Client: The target is a methyltransferase small domain-containing protein, with this sequence: MAIYYNGLKIESNEEVYEPAEDTFLLAESLLDEVKSDDIVLDVGTGTGILALLAARRARFVVGLDINEKAINLAWKNAKINGIKNVVFILSDLFENIRGTFDLIVFNPPYLPGEEIKDKVDLALIGGKTGGEVISRFLGSVKDYLSSRGRILLIYSSLTGLDVEKAFKERGFSTSIVKRRRFFFEELYVMKAELSSRL

The starting binder is a nanobody (VHH), with this sequence: EVQLVESGGGLVQPGGSLRLSCVGSGRGYSKYSMGWYRQAPGQEPEFLARITRRGSTNYADSVKGRFTISRDLAKSTVYLQMDYLKPEDTAVYYCNARKYHSVLAAWGQGTQVTVSS

This is the structural model for those sequences.
């Protein structure tokens, strides 16, 4: 199956997260934020849709995913769209990359459980509430931001972590740049920058 | 795309038990993780329990040991067994369904649970 978004043809399959309302809300924010000289990191790239969208405007894009099926699909989608200024790397967050990025984009997985009984699911470890993946991201992300680096992160009002507080405690200034309500839940796109660089 | 309907709520005495059901329909239902949340009047929504598509479970501390989530894929149903109910368990209970890597979920309409003498 294919999704057509903003001039991209994105193939999907049942083994990789399909773009959804969270993806599109983050995409809107990405388009507002990305600059032509940016080196962009797309964490949890899935189908590659955000990385490919960024690559049309940015200097270079790196997409990461822990799911090998996602990496293979993202490469296929890059080829389908003729996009060449992108690479996709199998990585658990920052484990397998080096360098710094001007824009880091993250749609974190929603991962239950402090006790993982079924291993093998590439999305299993996030802690009790799912907020622990965001916490792991925060523990390392500073080392991957350039001097003008900033983060776009999407999260839900139901995320079990006070995300803005967590970022502020780590020295980031934050603002909510987009939000959208869906029934019981509100989605937020947050922009974060290191405060000492402002 | 995934549609969810909760049932099994009602009035129960303190110390009693209820079993909530959440019947799902729609393409790819078996690939979703399922969760239960509740909301009391004037309170923020509270996470209770989740079961992944592979059967791993997670519980909020407030209900661990009293509530049990389980899933019957053949019936496209997730259950919340609630034991030793207390008045503070009074709320509307919602199930949800998520694909992993998604912030957004599908939600049911809710079922009322009232724990009162």
């Amino acid at each position: 199956m294919a999704i057509y978004y903003n001039g991209l043809k994105i193939e999907s399959n049942e083994e990789v997260y399909e773009p959804a309302e969270d993806t599109f809300l983050l995409a809107e924010s990405l388009l507002d934020e990305v600059k032509s000289d940016d080196i962009v990191l797309d964490v949890g790239t899935g189908t590659g849709i955000l990385a490919l969208l960024a690559a049309r405007r940015a200097r270079f894009v790196v997409g990461l995913d822990i799911n090998e099926k996602a990496i293979n699909l993202a490469w296929k989608n890059a080829k389908i769209n003729g996009i060449k200024n992108v690479v996709f790397i199998l990585s658990d967050l920052f484990e397998n990359i080096r360098g710094t990025f001007d824009l880091i984009v993250f749609n974190p997985p929603y991962l239950p459980g402090e006790e993982i009984k079924d291993k093998v699911d590439l999305a299993l470890i996030g802690g009790k509430t799912g907020g622990e993946v965001i916490s792991r991201f925060l523990g390392s992300v500073k080392d991957y931001l350039s001097s003008r680096g900033r983060i776009l992160l999407i999260y839900s009002s139901l995320t079990g972590l006070d995300v803005e507080k967590a970022f502020k405690e780590r020295g980031f200034s934050t603002s909510i740049v987009k939000r959208r309500r869906f029934f019981f839940e509100e989605l937020y796109v947050m922009k974060a920058e290191l405060s000492s660089r402002l | 795309e995934v549609q969810l309907v909760e049932s099994g709520g009602g009035l129960v005495q303190p110390g009693g038990s209820l079993r909530l059901s959440c019947v799902g329909s729609g393409r790819g239902y078996s690939k979703y993780s399922m969760g239960w949340y509740r909301q009391a009047p004037g309170q923020e929504p509270e996470f209770l329990a989740r079961i992944t598509r592979r059967g791993s479970t997670n519980y909020a501390d407030s209900v661990k040991g009293r509530f049990t989530i389980s899933r019957d894929l053949a019936k496209s149903t997730v259950y919340l067994q609630m034991d030793y109910l207390k008045p503070e368990d009074t709320a509307v209970y919602y199930c949800n369904a998520r694909k992993y890597h998604s912030v957004l979920a599908a939600w049911g309409q809710g079922t009322q649970v009232t724990v009162s003498s």

How does it sit on the target?

Consultant: It has no reliably predicted position, so I cannot say what it touches. All the complexes here are computer models, and the binding outcomes are predictions drawn from them rather than measurements. Residues are numbered sequentially along each chain, not by an antibody scheme. Each candidate is made from, and compared with, the parent sequence, meaning the best design so far.

Client: The first candidate carries N58R in CDR2 and S102D in CDR3, where neither original residue has known contacts. Is it predicted to bind more tightly or more loosely than the parent sequence?

Consultant: More loosely, so both mutations are dropped. Its placement is also uncertain, which leaves no contacts to explain the result, and neither mutation can be blamed alone.

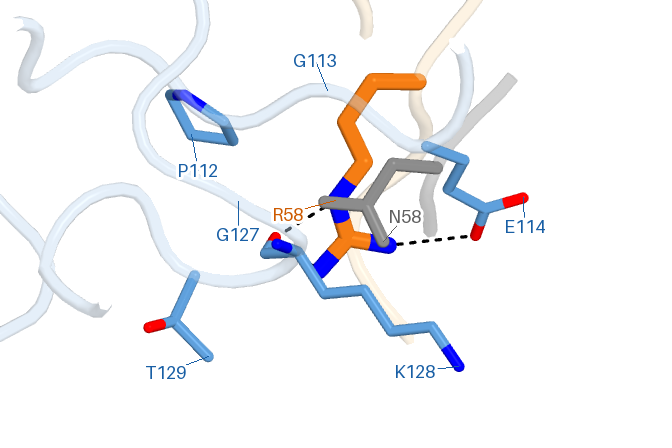
N58R near target residues G113, E114 and K128, with the old side chain gray, the new one orange and the target's residues blue. These views use one predicted model apiece and draw its polar contacts as dashes; the text goes by what most predictions agree on, which may be fewer bonds.

Client: R54V replaces a CDR2 arginine, whose partners are unknown, with a small hydrophobic residue. Would it outcompete the parent sequence?

Consultant: Plausibly not; they look evenly matched in the predictions. The binder still has no settled position, and its R54 stays.

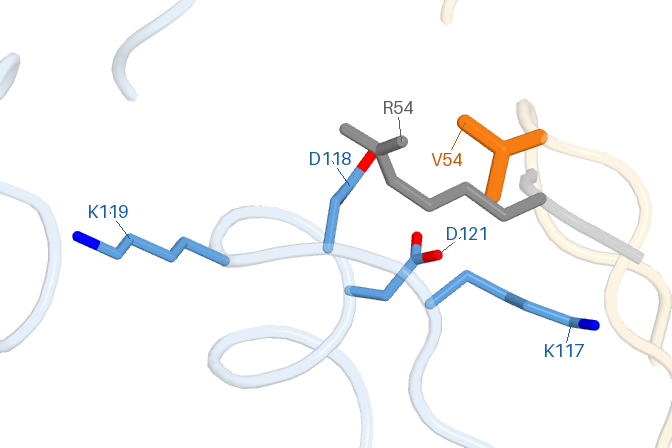
R54V with target residues K117, D118, K119 and D121.

Client: R53S turns the neighboring arginine, also without defined contacts, into serine. In which direction does binding move?

Consultant: The prediction shows no real change. The complex remains uncertain, with no sign that removing this positive charge matters, and the parent sequence stands.

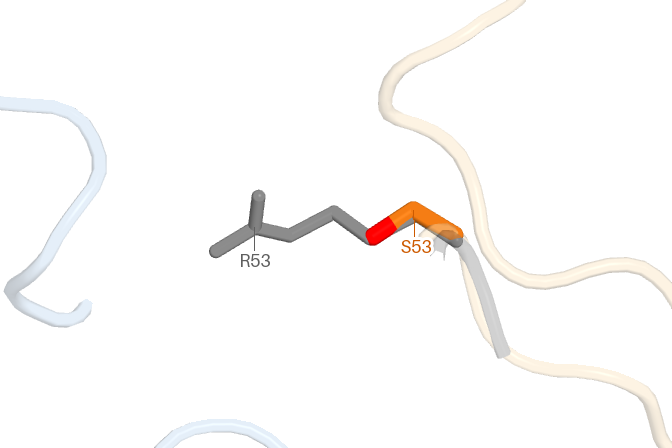
R53S, with the old binder laid onto the new pose and no target residue close enough to be drawn.

Client: S102L puts leucine in place of that CDR3 serine, which still has no identifiable partner. Is binding tighter or looser?

Consultant: Neither; it is expected to bind about as well. The added hydrophobic bulk yields no dependable placement, and the mutation is not kept.

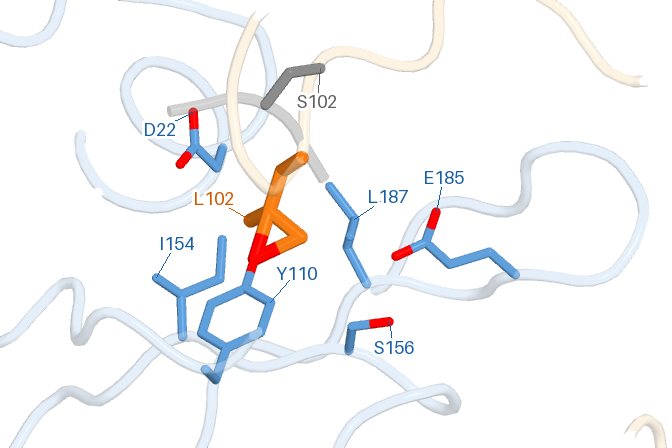
S102L near target residues D22, Y110 and I154, with the old binder laid onto the new pose.

Client: G55S gives a side chain to a CDR2 glycine whose surroundings are equally unclear. Would this candidate win the target from the parent sequence?

Consultant: Probably not, as their computed binding is about level. Serine generally allows less backbone freedom than glycine, but the model is too uncertain to interpret. The starting design remains the parent sequence.

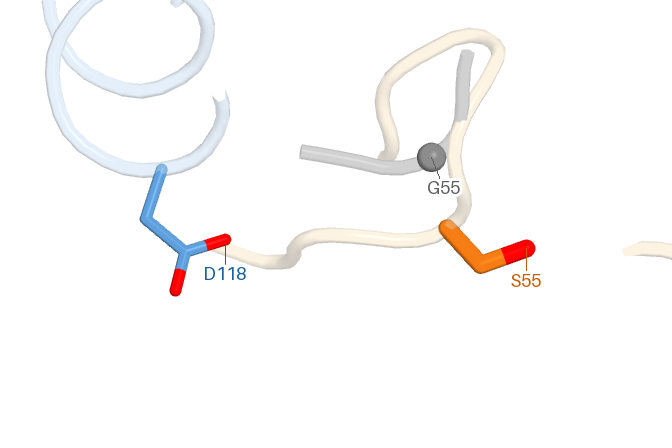
G55S with target residue D118.

Client: S102N swaps the same unplaced CDR3 serine for asparagine. Which way does binding go?

Consultant: Upward: predicted binding improves, and the binder now takes a defined position. Its N102 rests against target Y17 and Y110 and hydrogen bonds to the backbone of target P108 and Y110. An amide can both donate and accept hydrogen bonds, so it probably satisfies groups that serine is too short to span and leucine cannot bond with. S102N is carried forward.

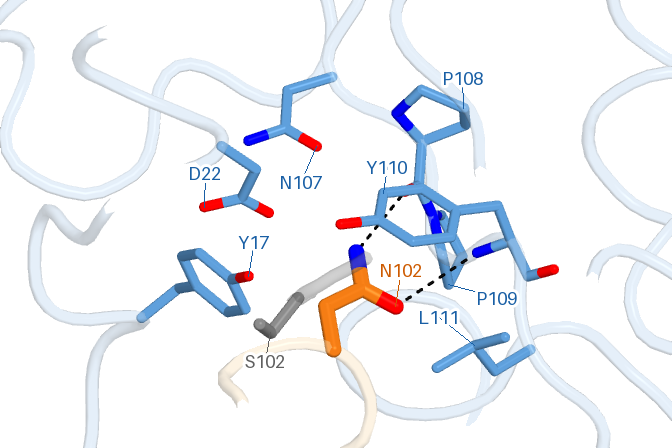
S102N among target residues Y17, D22, N107, P108 and Y110.

Client: Binder L104, in CDR3, only grazes target F182 and E185. Does L104T make binding tighter or looser?

Consultant: Neither, according to the prediction. The threonine hydrogen bonds to target E185, while binder V103 loses its contact with target Y17. Gain and loss may cancel, and a new hydrogen bond is often worth little when it replaces bonds to water. The leucine stays.

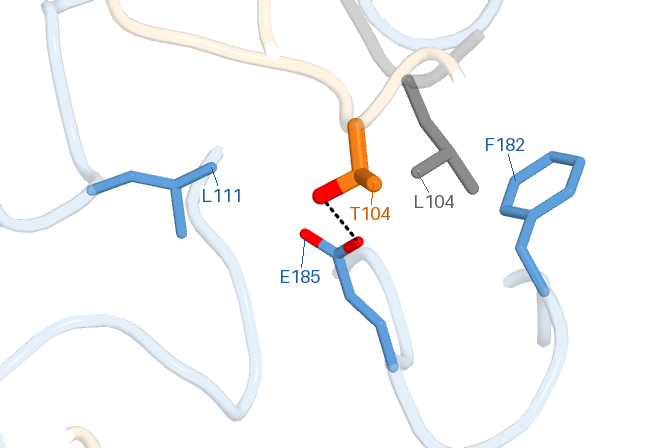
L104T with target residues L111, F182 and E185.

Client: The next candidate pairs R50L with Y100W. In CDR2, R50 touches target P112 and hydrogen bonds to its backbone. In CDR3, Y100 lies against target V16, Y17 and E18 and bonds to the V16 backbone. Would the pair outcompete the parent sequence?

Consultant: Yes, it is predicted to, and both mutations are kept. Those hydrogen bonds go, but binder L50 sits against target P112 and G113, and binder W100 spreads over target E14, E15, V16, Y17 and L124. The backbone of binder Y59 also gains a hydrogen bond to target K128. Broader packing against these loops may outweigh the lost bonds, though the two mutations' shares cannot be separated.

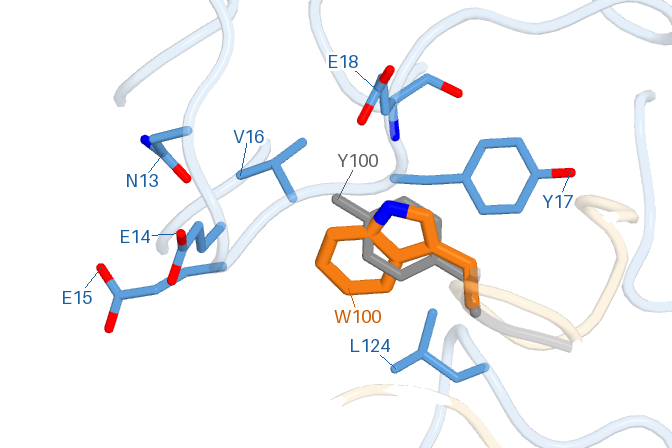
Y100W with target residues E14, E15, V16, Y17, E18 and L124.

Client: Binder N102 contacts target Y17 and Y110 and bonds to the target backbone at P108 and Y110. What is the direction of any change with N102Y?

Consultant: Steeply downward: predicted binding is far worse. The tyrosine touches target D22, N107, P108, Y110 and S156 but makes neither backbone bond. In CDR2, S56 loses its hold on target E114, and Y59 its bond to target K128. The ring probably cannot replace the amide's bonding and shifts the binder as it makes room. Asparagine is retained.

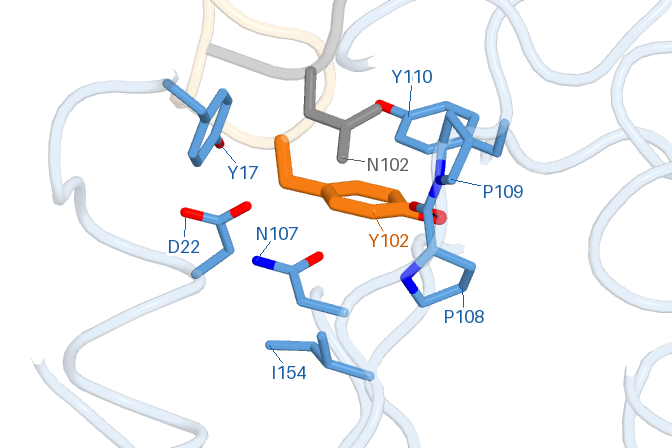
N102Y among target residues Y17, D22, N107, P108 and Y110.

Client: R98K, K99R and H101W come together in CDR3. Binder R98 touches target L111 and forms a salt bridge with target E185, binder K99 pairs with target E18, and binder H101 rests on target P109, L111 and L124. Is this candidate tighter or looser?

Consultant: Tighter in the prediction, so it becomes the parent sequence. Binder K98 hydrogen bonds to the backbone of target P112, binder R99 forms a salt bridge with target E14, and binder W101 lies against target Y17 and P109. Binder N102 adds hydrogen bonds to target D22 and N107, and binder L104 now meets target L111. Tryptophan's flat face suits tyrosine and proline rings, and the whole loop may be better seated, but the credit belongs to the set.

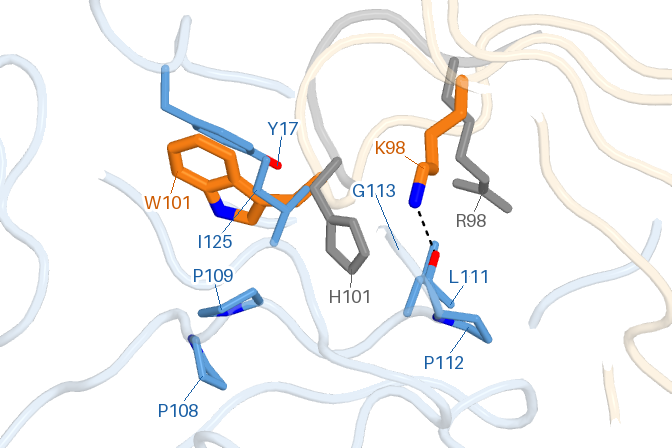
H101W and R98K with target residues Y17, P109, L111 and P112.

Client: With binder L104 now resting on target L111, would L104F outcompete the parent sequence?

Consultant: Yes, the models suggest it would, and it is carried forward. Phenylalanine keeps target L111 and also reaches target L158 and E185. Binder L50 picks up contact with target P112 again and binder V103 meets target D22, although binder N58 no longer packs against target G113. The larger ring likely covers a partly hydrophobic patch better than leucine does. Threonine, tried in an earlier parent sequence, offers no such reach.

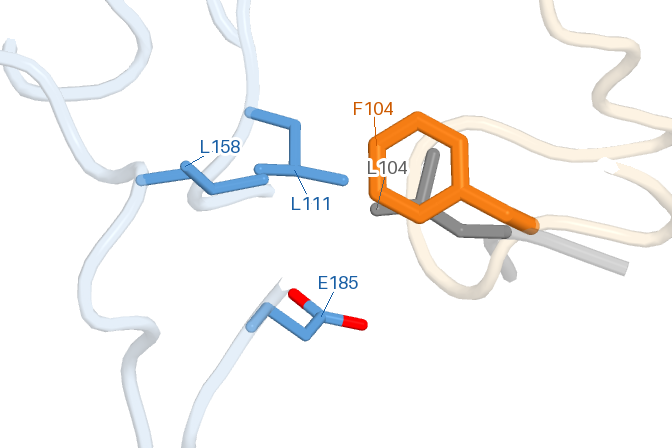
L104F with target residues L111, L158 and E185.

Client: In this parent sequence, binder R99 hydrogen bonds to the backbone of target E14. Which way does R99H move binding?

Consultant: Downward, by a large predicted margin, so arginine stays. Histidine merely brushes target E18, and binder N58 loses its packing against target K128. Being shorter and mostly uncharged, histidine probably cannot engage this acidic loop as arginine or the original lysine can.

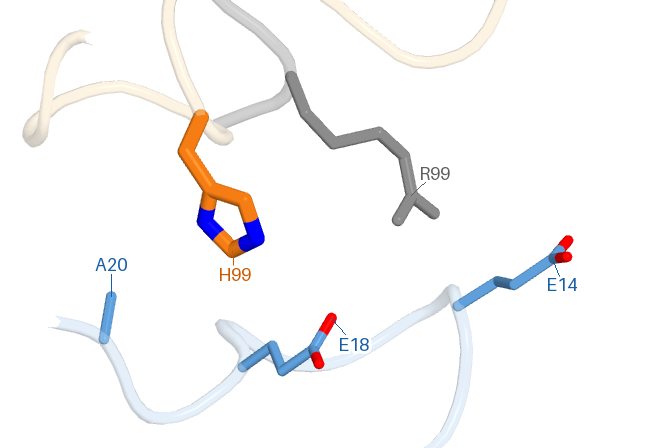
R99H with target residues E14, E18 and A20.

Client: Binder N58 hydrogen bonds to the backbone of target G113 and K128 and also leans on that lysine. Does N58E bind more tightly or more loosely?

Consultant: Far more loosely, the prediction says, and it is dropped. The glutamate loses those bonds and lies near the like charge of target E115. Binder S56 and Y59 lose their hydrogen bonds to target E114 and K128, and binder framework residue Y37 parts from target F184. Repulsion and lost backbone bonding together probably unsettle the wider interface.

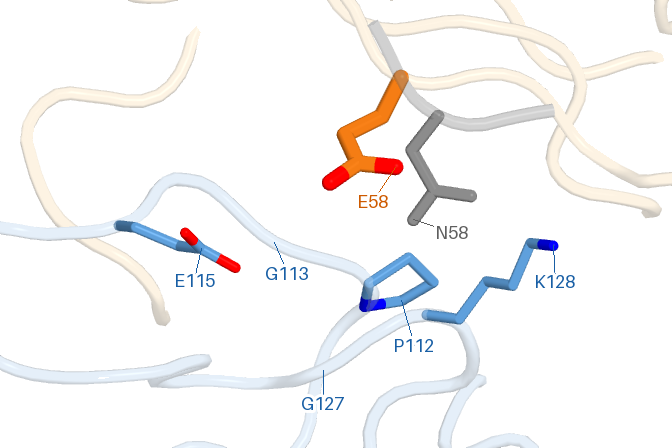
N58E with target residues G113, E115 and K128.

Client: Consider S56K, R99N and W101D together. Binder S56 touches and hydrogen bonds to target E114, binder R99 bonds to the target E14 backbone, and binder W101 covers target Y17 and P109. Would this candidate outcompete the parent sequence?

Consultant: No, it is predicted to lose heavily, and none of the mutations is kept. The binder can no longer be placed reliably, so there are no new contacts to read. Removing several interface contacts at once is a plausible cause, but no single mutation is isolated.

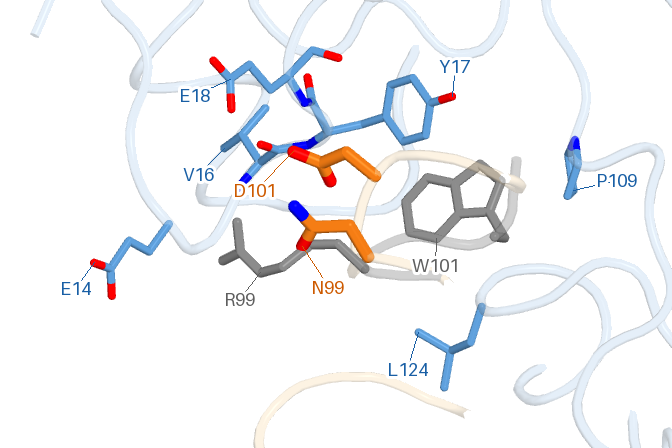
W101D and R99N near target residues E14, Y17 and P109, with the candidate laid onto the parent sequence's pose.

Client: L50E and S56G both alter CDR2, where L50 sits against target P112 and G113, and binder S56 bonds to target E114. In which direction does binding change?

Consultant: Downward: computed binding deteriorates greatly, and the parent sequence stands. The glutamate hardly reaches target P112 and G113, and the glycine makes no lasting contact. Binder T52 comes away from target E114, and binder N58 from target K128. A new salt bridge from binder R54 to target D118 and a contact between binder W100 and target E18 do not compensate. Adding negative charge near an acidic loop while removing serine's hydroxyl may loosen CDR2, though either mutation could dominate.

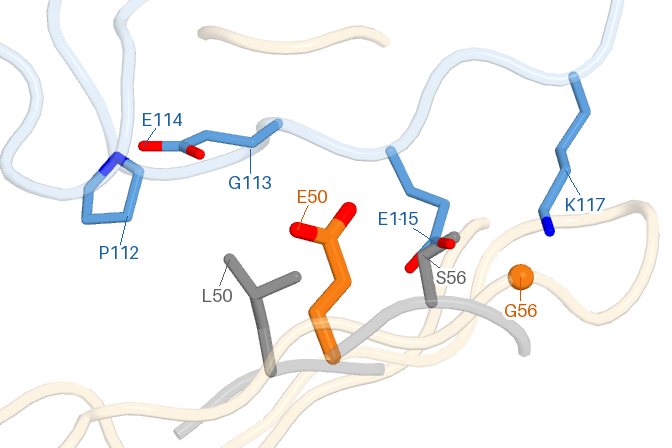
L50E and S56G with target residues P112, G113, E114 and E115.

Client: Which design is best overall?

Consultant: The one carrying R50L, R98K, K99R, Y100W, H101W, S102N and L104F. It is predicted to bind far better than the starting design, and its interface is modeled with confidence. Its sequence is: EVQLVESGGGLVQPGGSLRLSCVGSGRGYSKYSMGWYRQAPGQEPEFLALITRRGSTNYADSVKGRFTISRDLAKSTVYLQMDYLKPEDTAVYYCNAKRWWNVFAAWGQGTQVTVSS

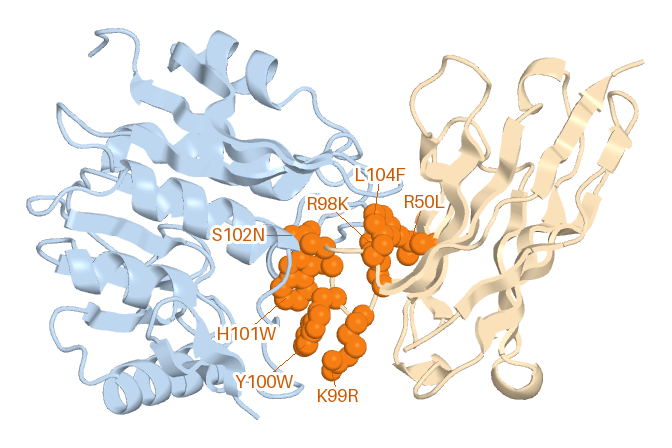
The final complex, with the target pale blue, the binder pale orange and the side chains that differ from the start as orange spheres.

Client: What does this target want from a binder?

Consultant: The predictions favor a CDR3 that combines a compact polar anchor with aromatic packing. The clearest single gains are asparagine at binder position 102, bonding to target D22, N107 and the P108 and Y110 backbone, and phenylalanine at 104, against target L111 and L158. Binder position 99 appears to need a long, positive side chain for the acidic loop around target E14. Tryptophans at binder positions 100 and 101, both touching target Y17, and lysine at 98 are favored too, though only shown in combinations.

In CDR2, the favored design meets the target's P112 to E114 stretch and K128 with uncharged residues: leucine at 50, threonine at 52, and hydrogen-bonding serine at 56 and asparagine at 58. In the binder framework, Y37, Q39, P45, Y94 and W107 gather around target F184, and binder D61 pairs with target K128, although no candidate mutates these.

On the binder, the predictions argue against tyrosine at 102, histidine at 99 and glutamate at 58. Less certainly, because they come with other mutations, acidic residues at 50, 101 and 102 are also best avoided on this glutamate-rich site.